A minibinder for an Allobaculum iron-sulfur cluster biosynthesis family protein

A phenylalanine on one of the target's strands offered a binder two holds at once: a backbone to pair with and an aromatic ring to lean against. The target was an iron-sulfur cluster biosynthesis family protein from Allobaculum, possibly a single domain of it, and its partner was a 78-residue minibinder.

The target sequence: MLTITDAAANVLKPMLEENHADGLMATLHQTCCSAAPVFQMVRYEEGDKPVEINGIKVLMDEDTAKYCDDAFVDLQNGELMVFAPAEGGGCGCGGHHDH

The starting binder: MKKRKIPKSFLLAPMIDPNNDGGYPIYRMVEVTPEDVEEKVKEILEEFKEKYGEEYPEKYEAFKEILEKVVEEIKAMQ

The predicted pose of the binder on its target:
């Protein structure tokens, strides 16, 4: 599961309040060779089921949650950072030759 | 979702890879708006290309493709 450190959460909470947001929404953007999540400040609507991580609500679909399973958000040098697994997906789109 | 209010987004800008041997990648969360996302993505990609483009050409091309799509999506939201 995605984790958020205390330091990162303490920065994210006031940012969300300043922007009148209920939490974050993470979406996974993929190519055939790589993936990267994008985080957005959002106001949740009916039917949204965000998870709460260290006091921060984060809405993720199944693929995004799986990608972020070993990732964490931290604050370093006054900047928010994400530490994610180094499984960049080499080029293999549409053609897994070995099974 | 439908018409969410999205005042700001965070792109993940790749930073110094802690090692080539498979450590966790490190990404800086960069605040963007529809007005500045194109410029900020351009800066992120140029920095990555200068520092890592020769060593990690496939990662550069992959992130370029992802971020260019993200630019279009963010601009279309507002």
């Amino acid at each position: 599961m995605l984790t958020i450190t205390d330091a990162a959460a303490n920065v994210l909470k006031p940012m969300l309040e300043e922007n009148h947001a209920d939490g974050l929404m993470a979406t996974l953007h993929q190519t055939c060779c790589s993936a990267a999540p994008v985080f957005q400040m959002v106001r949740y609507e009916e039917g949204d089921k965000p998870v709460e991580i260290n006091g921060i609500k984060v809405l993720m679909d199944e693929d995004t949650a799986k990608y972020c399973d070993d990732a964490f958000v931290d604050l370093q040098n006054g900047e928010l950072m994400v530490f994610a697994p180094a499984e960049g997906g080499g080029c293999g789109c549409g053609g897994h030759h070995d099974h | 979702m439908k018409k969410r209010k999205i005042p700001k987004s965070f792109l993940l800008a790749p930073m110094i890879d802690p090692n080539n041997d498979g450590g966790y990648p490190i990404y800086r969360m960069v605040e963007v708006t529809p007005e500045d996302v194109e410029e900020k993505v351009k800066e992120i990609l140029e920095e990555f290309k200068e520092k890592y483009g020769e060593e990690y050409p496939e990662k550069y091309e992959a992130f370029k493709e992802i971020l260019e799509k993200v630019v279009e999506e963010i601009k279309a939201m507002q």

Every structure here was computed, and every verdict on binding was a prediction from scoring a modeled interface, with nothing measured.

That phenylalanine was F39. The binder's first strand paired with target F39 and M41, its second strand paired with target L80 and V82, and its second helix lay across target H29 and T31. Each trial altered the current lead, meaning the best design up to that point.

Trial 1 made the swap P7L in the binder's first strand, where proline rested against target N19. Predicted affinity rose, and the variant became the current lead. Leucine kept that contact, reached target A21 and formed a backbone hydrogen bond with target M41, while binder K5 paired with target R43. Proline has no amide hydrogen to donate, so replacing it probably let the strand pairing extend.

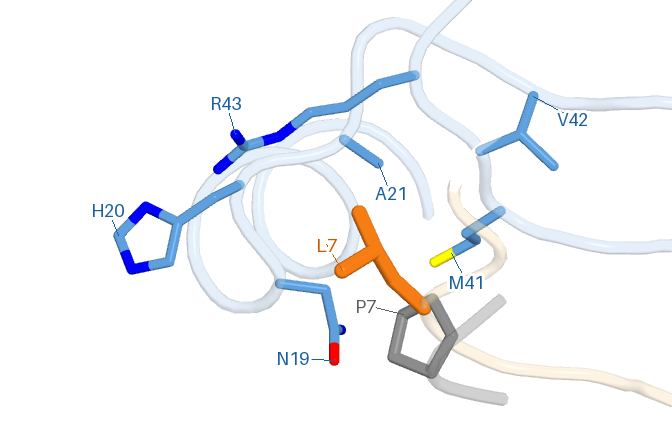
Binder swap P7L near target N19, A21 and M41, with the old side chain gray, the new one orange and target residues blue. Here and below, any dashes link polar atoms that lie close in one sampled model; the discussion ignores those that don't recur across predictions.

Trial 2 tried K69E in the second helix, at a lysine with no lasting target contact. The score was about level, and the lysine stayed. Glutamate found no steady partner either, which may be why reversing the charge mattered so little.

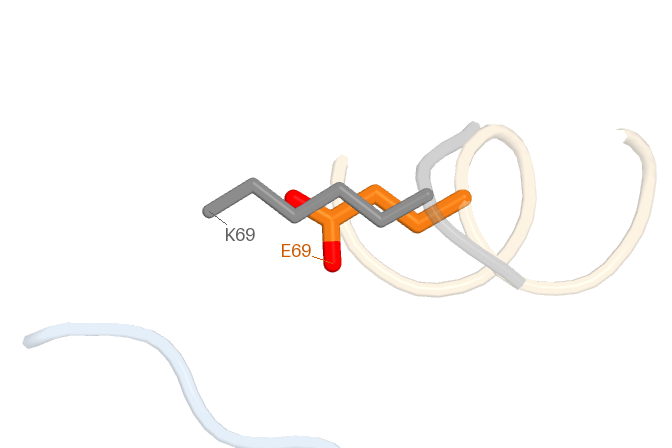
Binder swap K69E, with no target residue near enough to draw.

In trial 3, Y24F removed the hydroxyl from a binder loop tyrosine that only grazed target A84. Predicted binding hardly moved, and the swap was dropped. Phenylalanine made no persistent contact, suggesting that this side chain contributed little in that design.

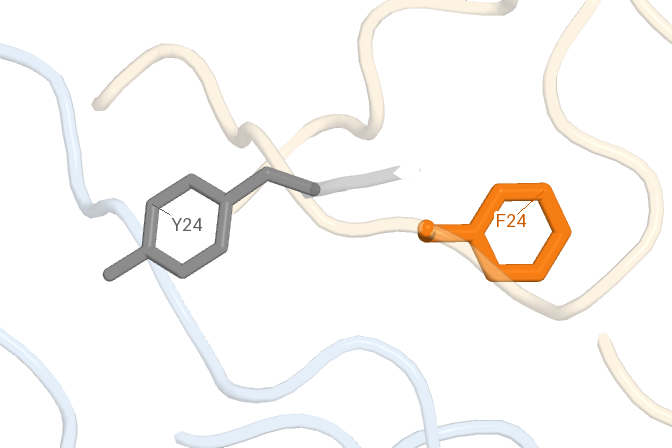
Binder swap Y24F, with the old binder overlaid on the new pose and no target residue in drawing range.

Trial 4 added a hydroxyl with F10Y, at a first-strand residue lying against target M15, F39 and M41. This was expected neither to help nor to hurt, so phenylalanine remained. Tyrosine lost target M15 but held the other contacts and the backbone bond to F39, which apparently sufficed.

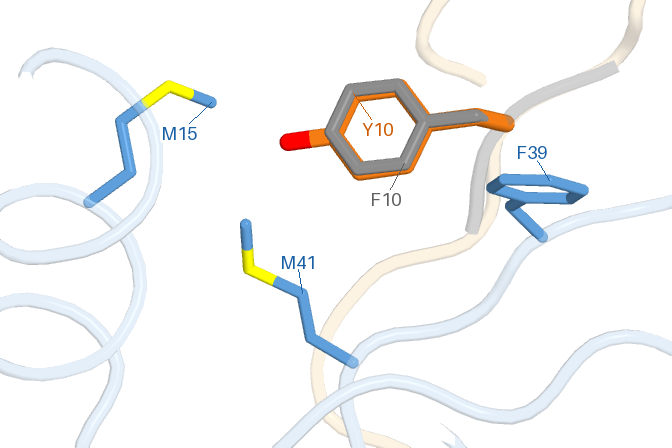
Binder swap F10Y beside target M15, F39 and M41.

Trial 5 combined L12P+F63Y+K69E. In the first strand, binder L12 touched target P37, F39 and V82; in the second helix, F63 brushed target S34 and K69 had no steady partner. The combination was superior by the score, and all three swaps were carried forward. Proline sat against target A36, P37 and V38, Y63 skimmed target S34 and E87, and E69 lightly met target H29. Binder Y27 also gained a hydrogen bond to the backbone of target A35. The rigid proline may have suited this stretch, but although K69E alone had been neutral, no single swap could be credited.

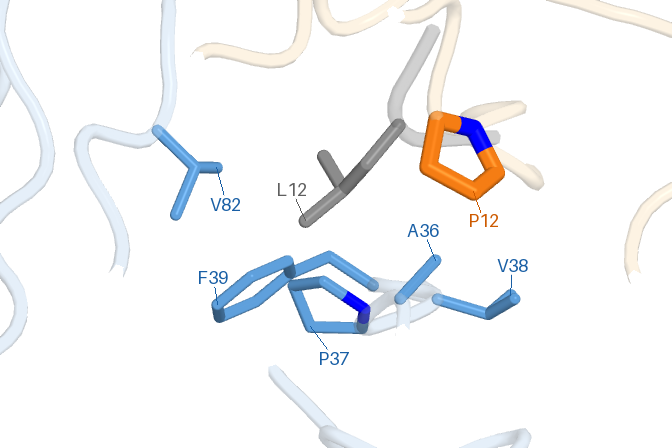
Binder swap L12P with target A36, P37, V38, F39 and V82.

Trial 6 introduced P25D at a binder loop proline that contacted target A84 and E87 and bonded to the A84 backbone. Predicted affinity was essentially unchanged, as was the current lead. Aspartate shifted toward target A86 while preserving the backbone bond, an interaction that seemed not to require proline.

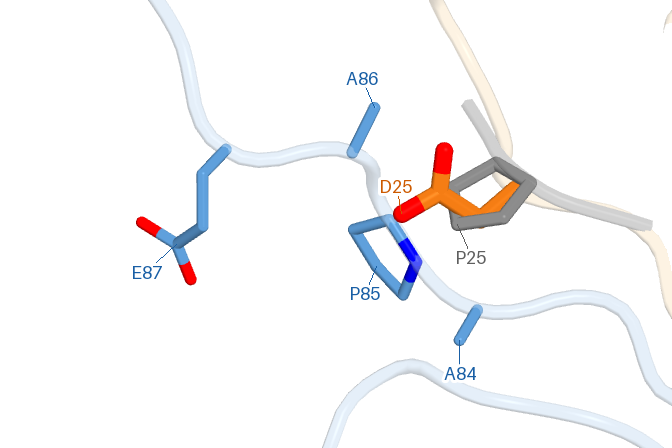
Binder swap P25D alongside target A84 through E87.

Trial 7 shortened a second-strand side chain with E31D, where glutamate just reached target M15. The two designs scored alike, and glutamate was retained. Aspartate had no stable contact, so that faint touch had probably been worth little.

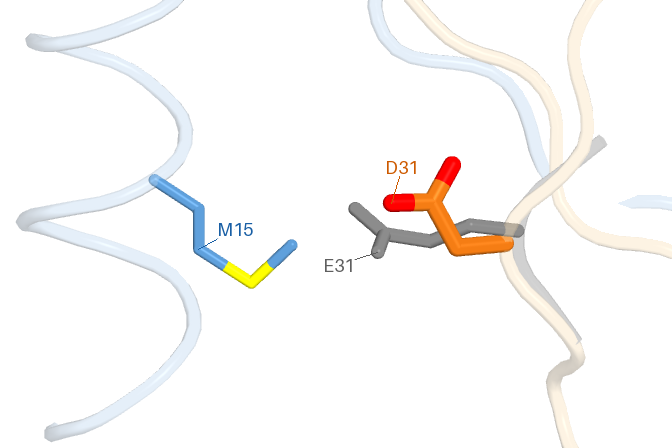
Binder swap E31D and target M15.

Trial 8 returned to the proline beside target A84 and E87, this time with P25E. No real change in binding was predicted, and the swap was set aside. Like aspartate, glutamate met target A86 and kept the bond to A84, again suggesting that the backbone did the work here.

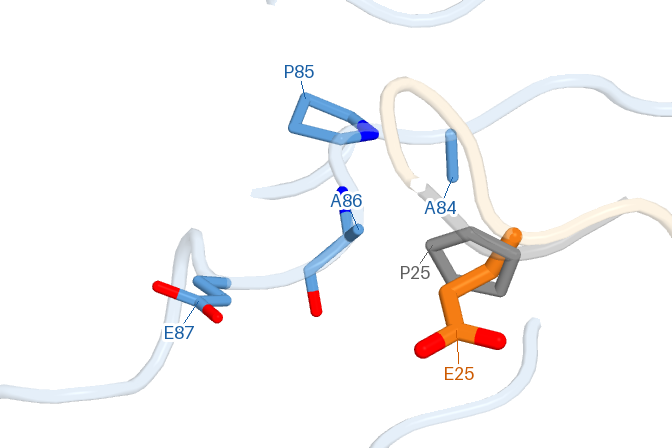
Binder swap P25E next to target A84, P85, A86 and E87.

Trial 9 placed S9V in the first strand, where serine hydrogen-bonded to target Q40. The swap was predicted to boost binding and joined the current lead. Valine nestled against Q40 without that bond, while binder F10 gained target L12 and L80, and binder K8 bonded to target N19. Beta-branched residues favor strands, so valine may have steadied this one and helped seat its neighbors.

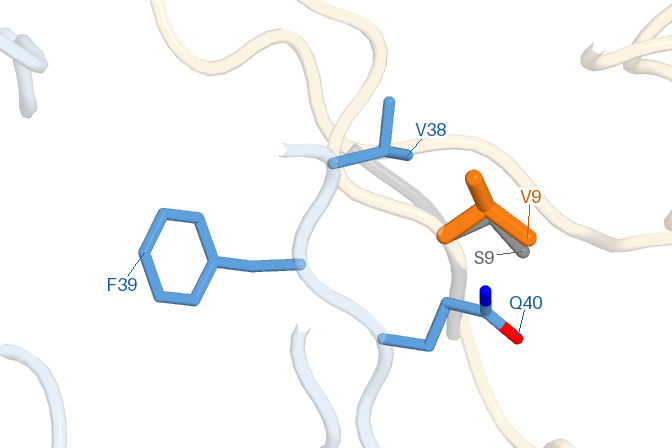
Binder swap S9V with target V38, F39 and Q40.

Trial 10 made R4K at a binder loop arginine that lay against target M25 and L59 and formed a salt bridge with target D48. The result was a near tie, leaving arginine in place. Lysine reproduced those contacts, presumably because it too carried a positive charge on a long hydrocarbon stem.

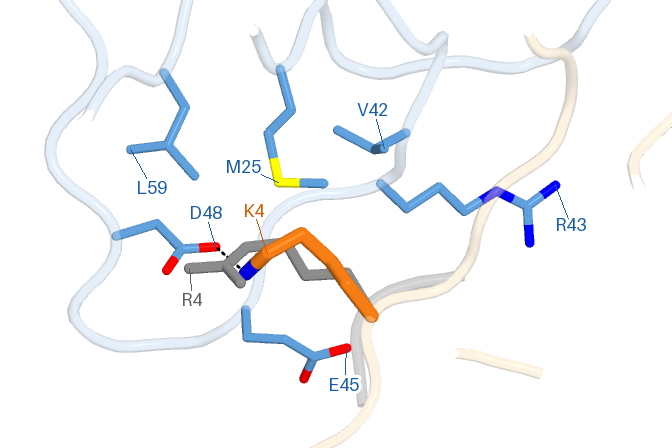
Binder swap R4K among target M25, V42, D48 and L59.

Trial 11 put I6K into the same loop, where isoleucine leaned on target Q40. Predicted affinity fell sharply, and the variant was discarded. Lysine still touched Q40 and even hydrogen-bonded to it, but binder K5 lost its backbone bond to target R43, and binder R4 left target L59. Those losses alone did not explain so large a drop. One possibility was the cost of placing a charge near the nonpolar target residues M25 and V42.

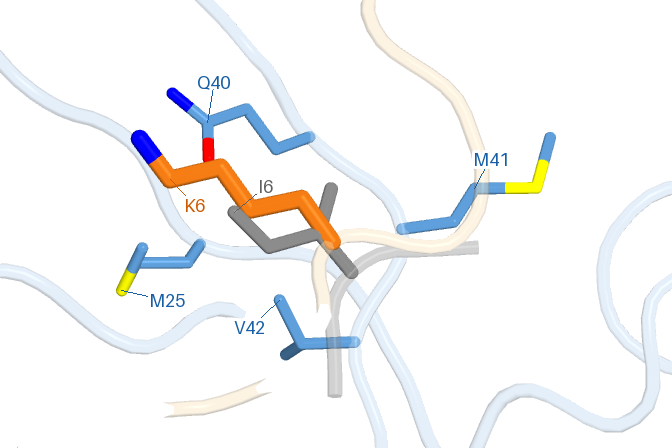
Binder swap I6K near target M25, Q40, M41 and V42.

Trial 12 tested M29Y in the second strand, where methionine fitted among target F39, L80, M81 and V82 and paired with the L80 backbone. This was expected to hurt, and methionine stayed. Tyrosine kept the pairing and added a hydrogen bond to the backbone of target P37, but it lost M81, and binder E31 parted from target M41. A flexible, nonpolar chain probably suited this hydrophobic patch better than a rigid ring with a polar tip.

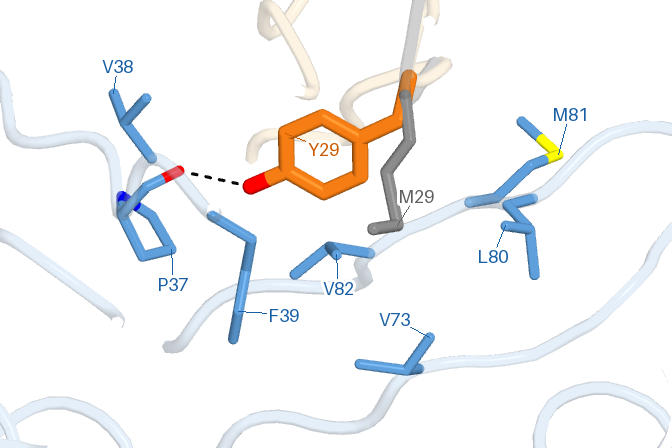
Binder swap M29Y with target P37, F39, L80, M81 and V82.

Trial 13 applied F10L to the first-strand ring, by then surrounded by target L12, M15, F39, M41 and L80. Predicted binding held roughly steady, and the current lead stood. Leucine retained only F39 and M41, including the backbone bond to F39. Tyrosine had done the same, so these appeared to be the contacts that counted.

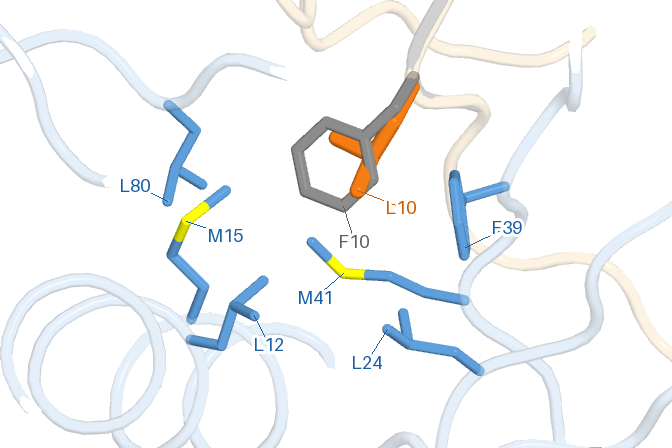
Binder swap F10L amid target L12, M15, F39, M41 and L80.

Trial 14 brought E73W to the second helix, where glutamate touched and hydrogen-bonded to target T27 and H29. Predicted affinity rose, making this the current lead. Tryptophan gave up those bonds but spread across target T27, H29 and Q40, and elsewhere binder R4 gained target V42 and a bond to the backbone of target R43. The broad indole likely covered more surface, which can be favorable even over polar residues.

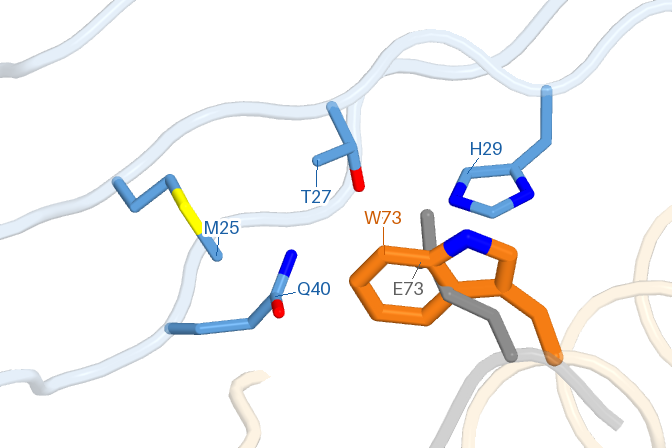
Binder swap E73W beside target M25, T27, H29 and Q40.

Trial 15 combined L7P+V9N+W73E. Binder L7 contacted target A21, M41 and V42 and paired with the M41 backbone, V9 lightly brushed target V38 through Q40, and W73 covered target T27, H29 and Q40. The variant was far inferior by the score and was not kept. The binder adopted a different pose, in which none of the new residues held a steady contact. Two swaps reversed earlier gains, and asparagine favors strands less than valine does, but their shares of the loss could not be separated.

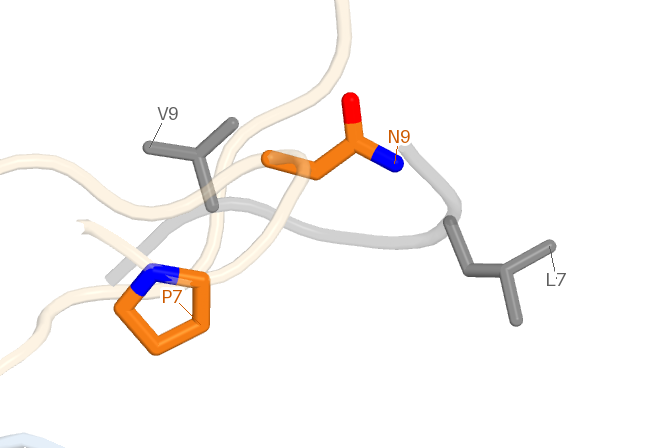
Binder swaps L7P+V9N, with the old binder overlaid on the new pose and no target residue close enough to show.

Trial 16 made R4Y+Y24T+Y27L. Binder R4 touched target M25 and V42 and bonded to R43 and D48, while Y24 rested on target A86. In the second strand, Y27 contacted target A36, P37 and V82 and bonded to the A35 and V82 backbones. Predicted affinity stayed about the same, and the swaps were left behind. Y4 hydrogen-bonded to target D48, T24 bonded to the backbone of target P85 and E87, and L27 kept target A36 and the V82 pairing. Binder K2 also formed a salt bridge with target D48, while binder P25 lost its bond to target A84. Gains and losses may have canceled.

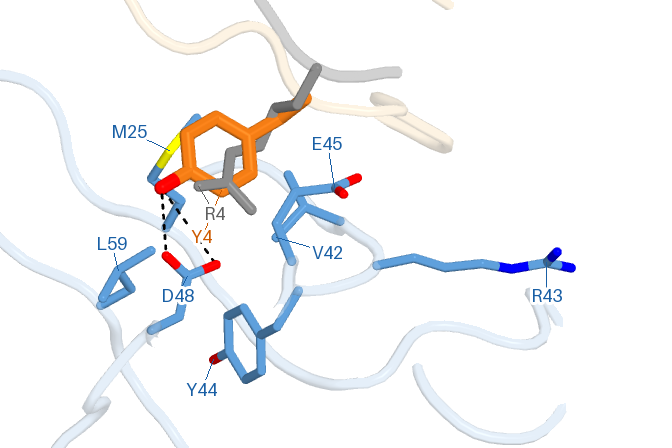
Binder swap R4Y with target M25, E45, D48 and L59.

The best design overall came from trial 14. It carried P7L+S9V+L12P+F63Y+K69E+E73W, was far superior to the start by the score, and had a confidently predicted interface.

Its sequence: MKKRKILKVFLPAPMIDPNNDGGYPIYRMVEVTPEDVEEKVKEILEEFKEKYGEEYPEKYEAYKEILEEVVEWIKAMQ

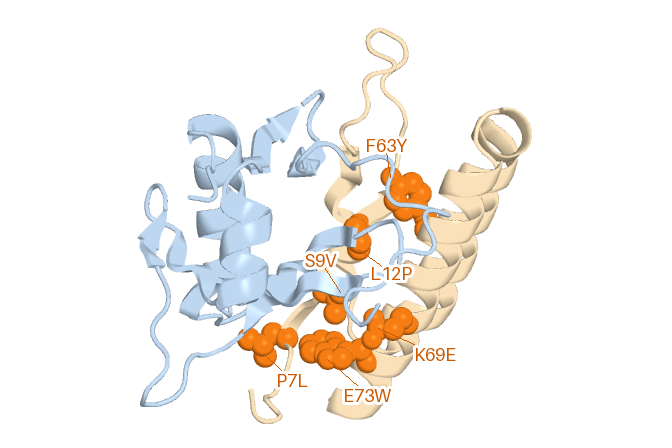
The whole final complex, with the target pale blue, the binder pale orange and side chains that differ from the start as orange spheres.

What, then, did this target want? The predictions favored a binder that paired one strand with target F39 and M41 and another with target L80 and V82. On the binder's first strand, that meant a residue able to donate a backbone hydrogen bond at position 7, such as leucine, a strand-forming valine at 9, and a sizable hydrophobic side chain at 10, aromatic or not. Proline at 12 was favored only as part of a group. Elsewhere on the binder, the models preferred nonpolar isoleucine at 6, flexible methionine at 29, and a broad aromatic at 73 over target T27, H29 and Q40.

Binder positions 24, 25, 31 and 69 tolerated the alternatives tried, as did position 4, where every variant kept a polar link to target D48. The predictions argued against lysine at 6, tyrosine at 29 and proline at 7, and against assuming that an added side-chain hydrogen bond would make up for a poorer nonpolar fit.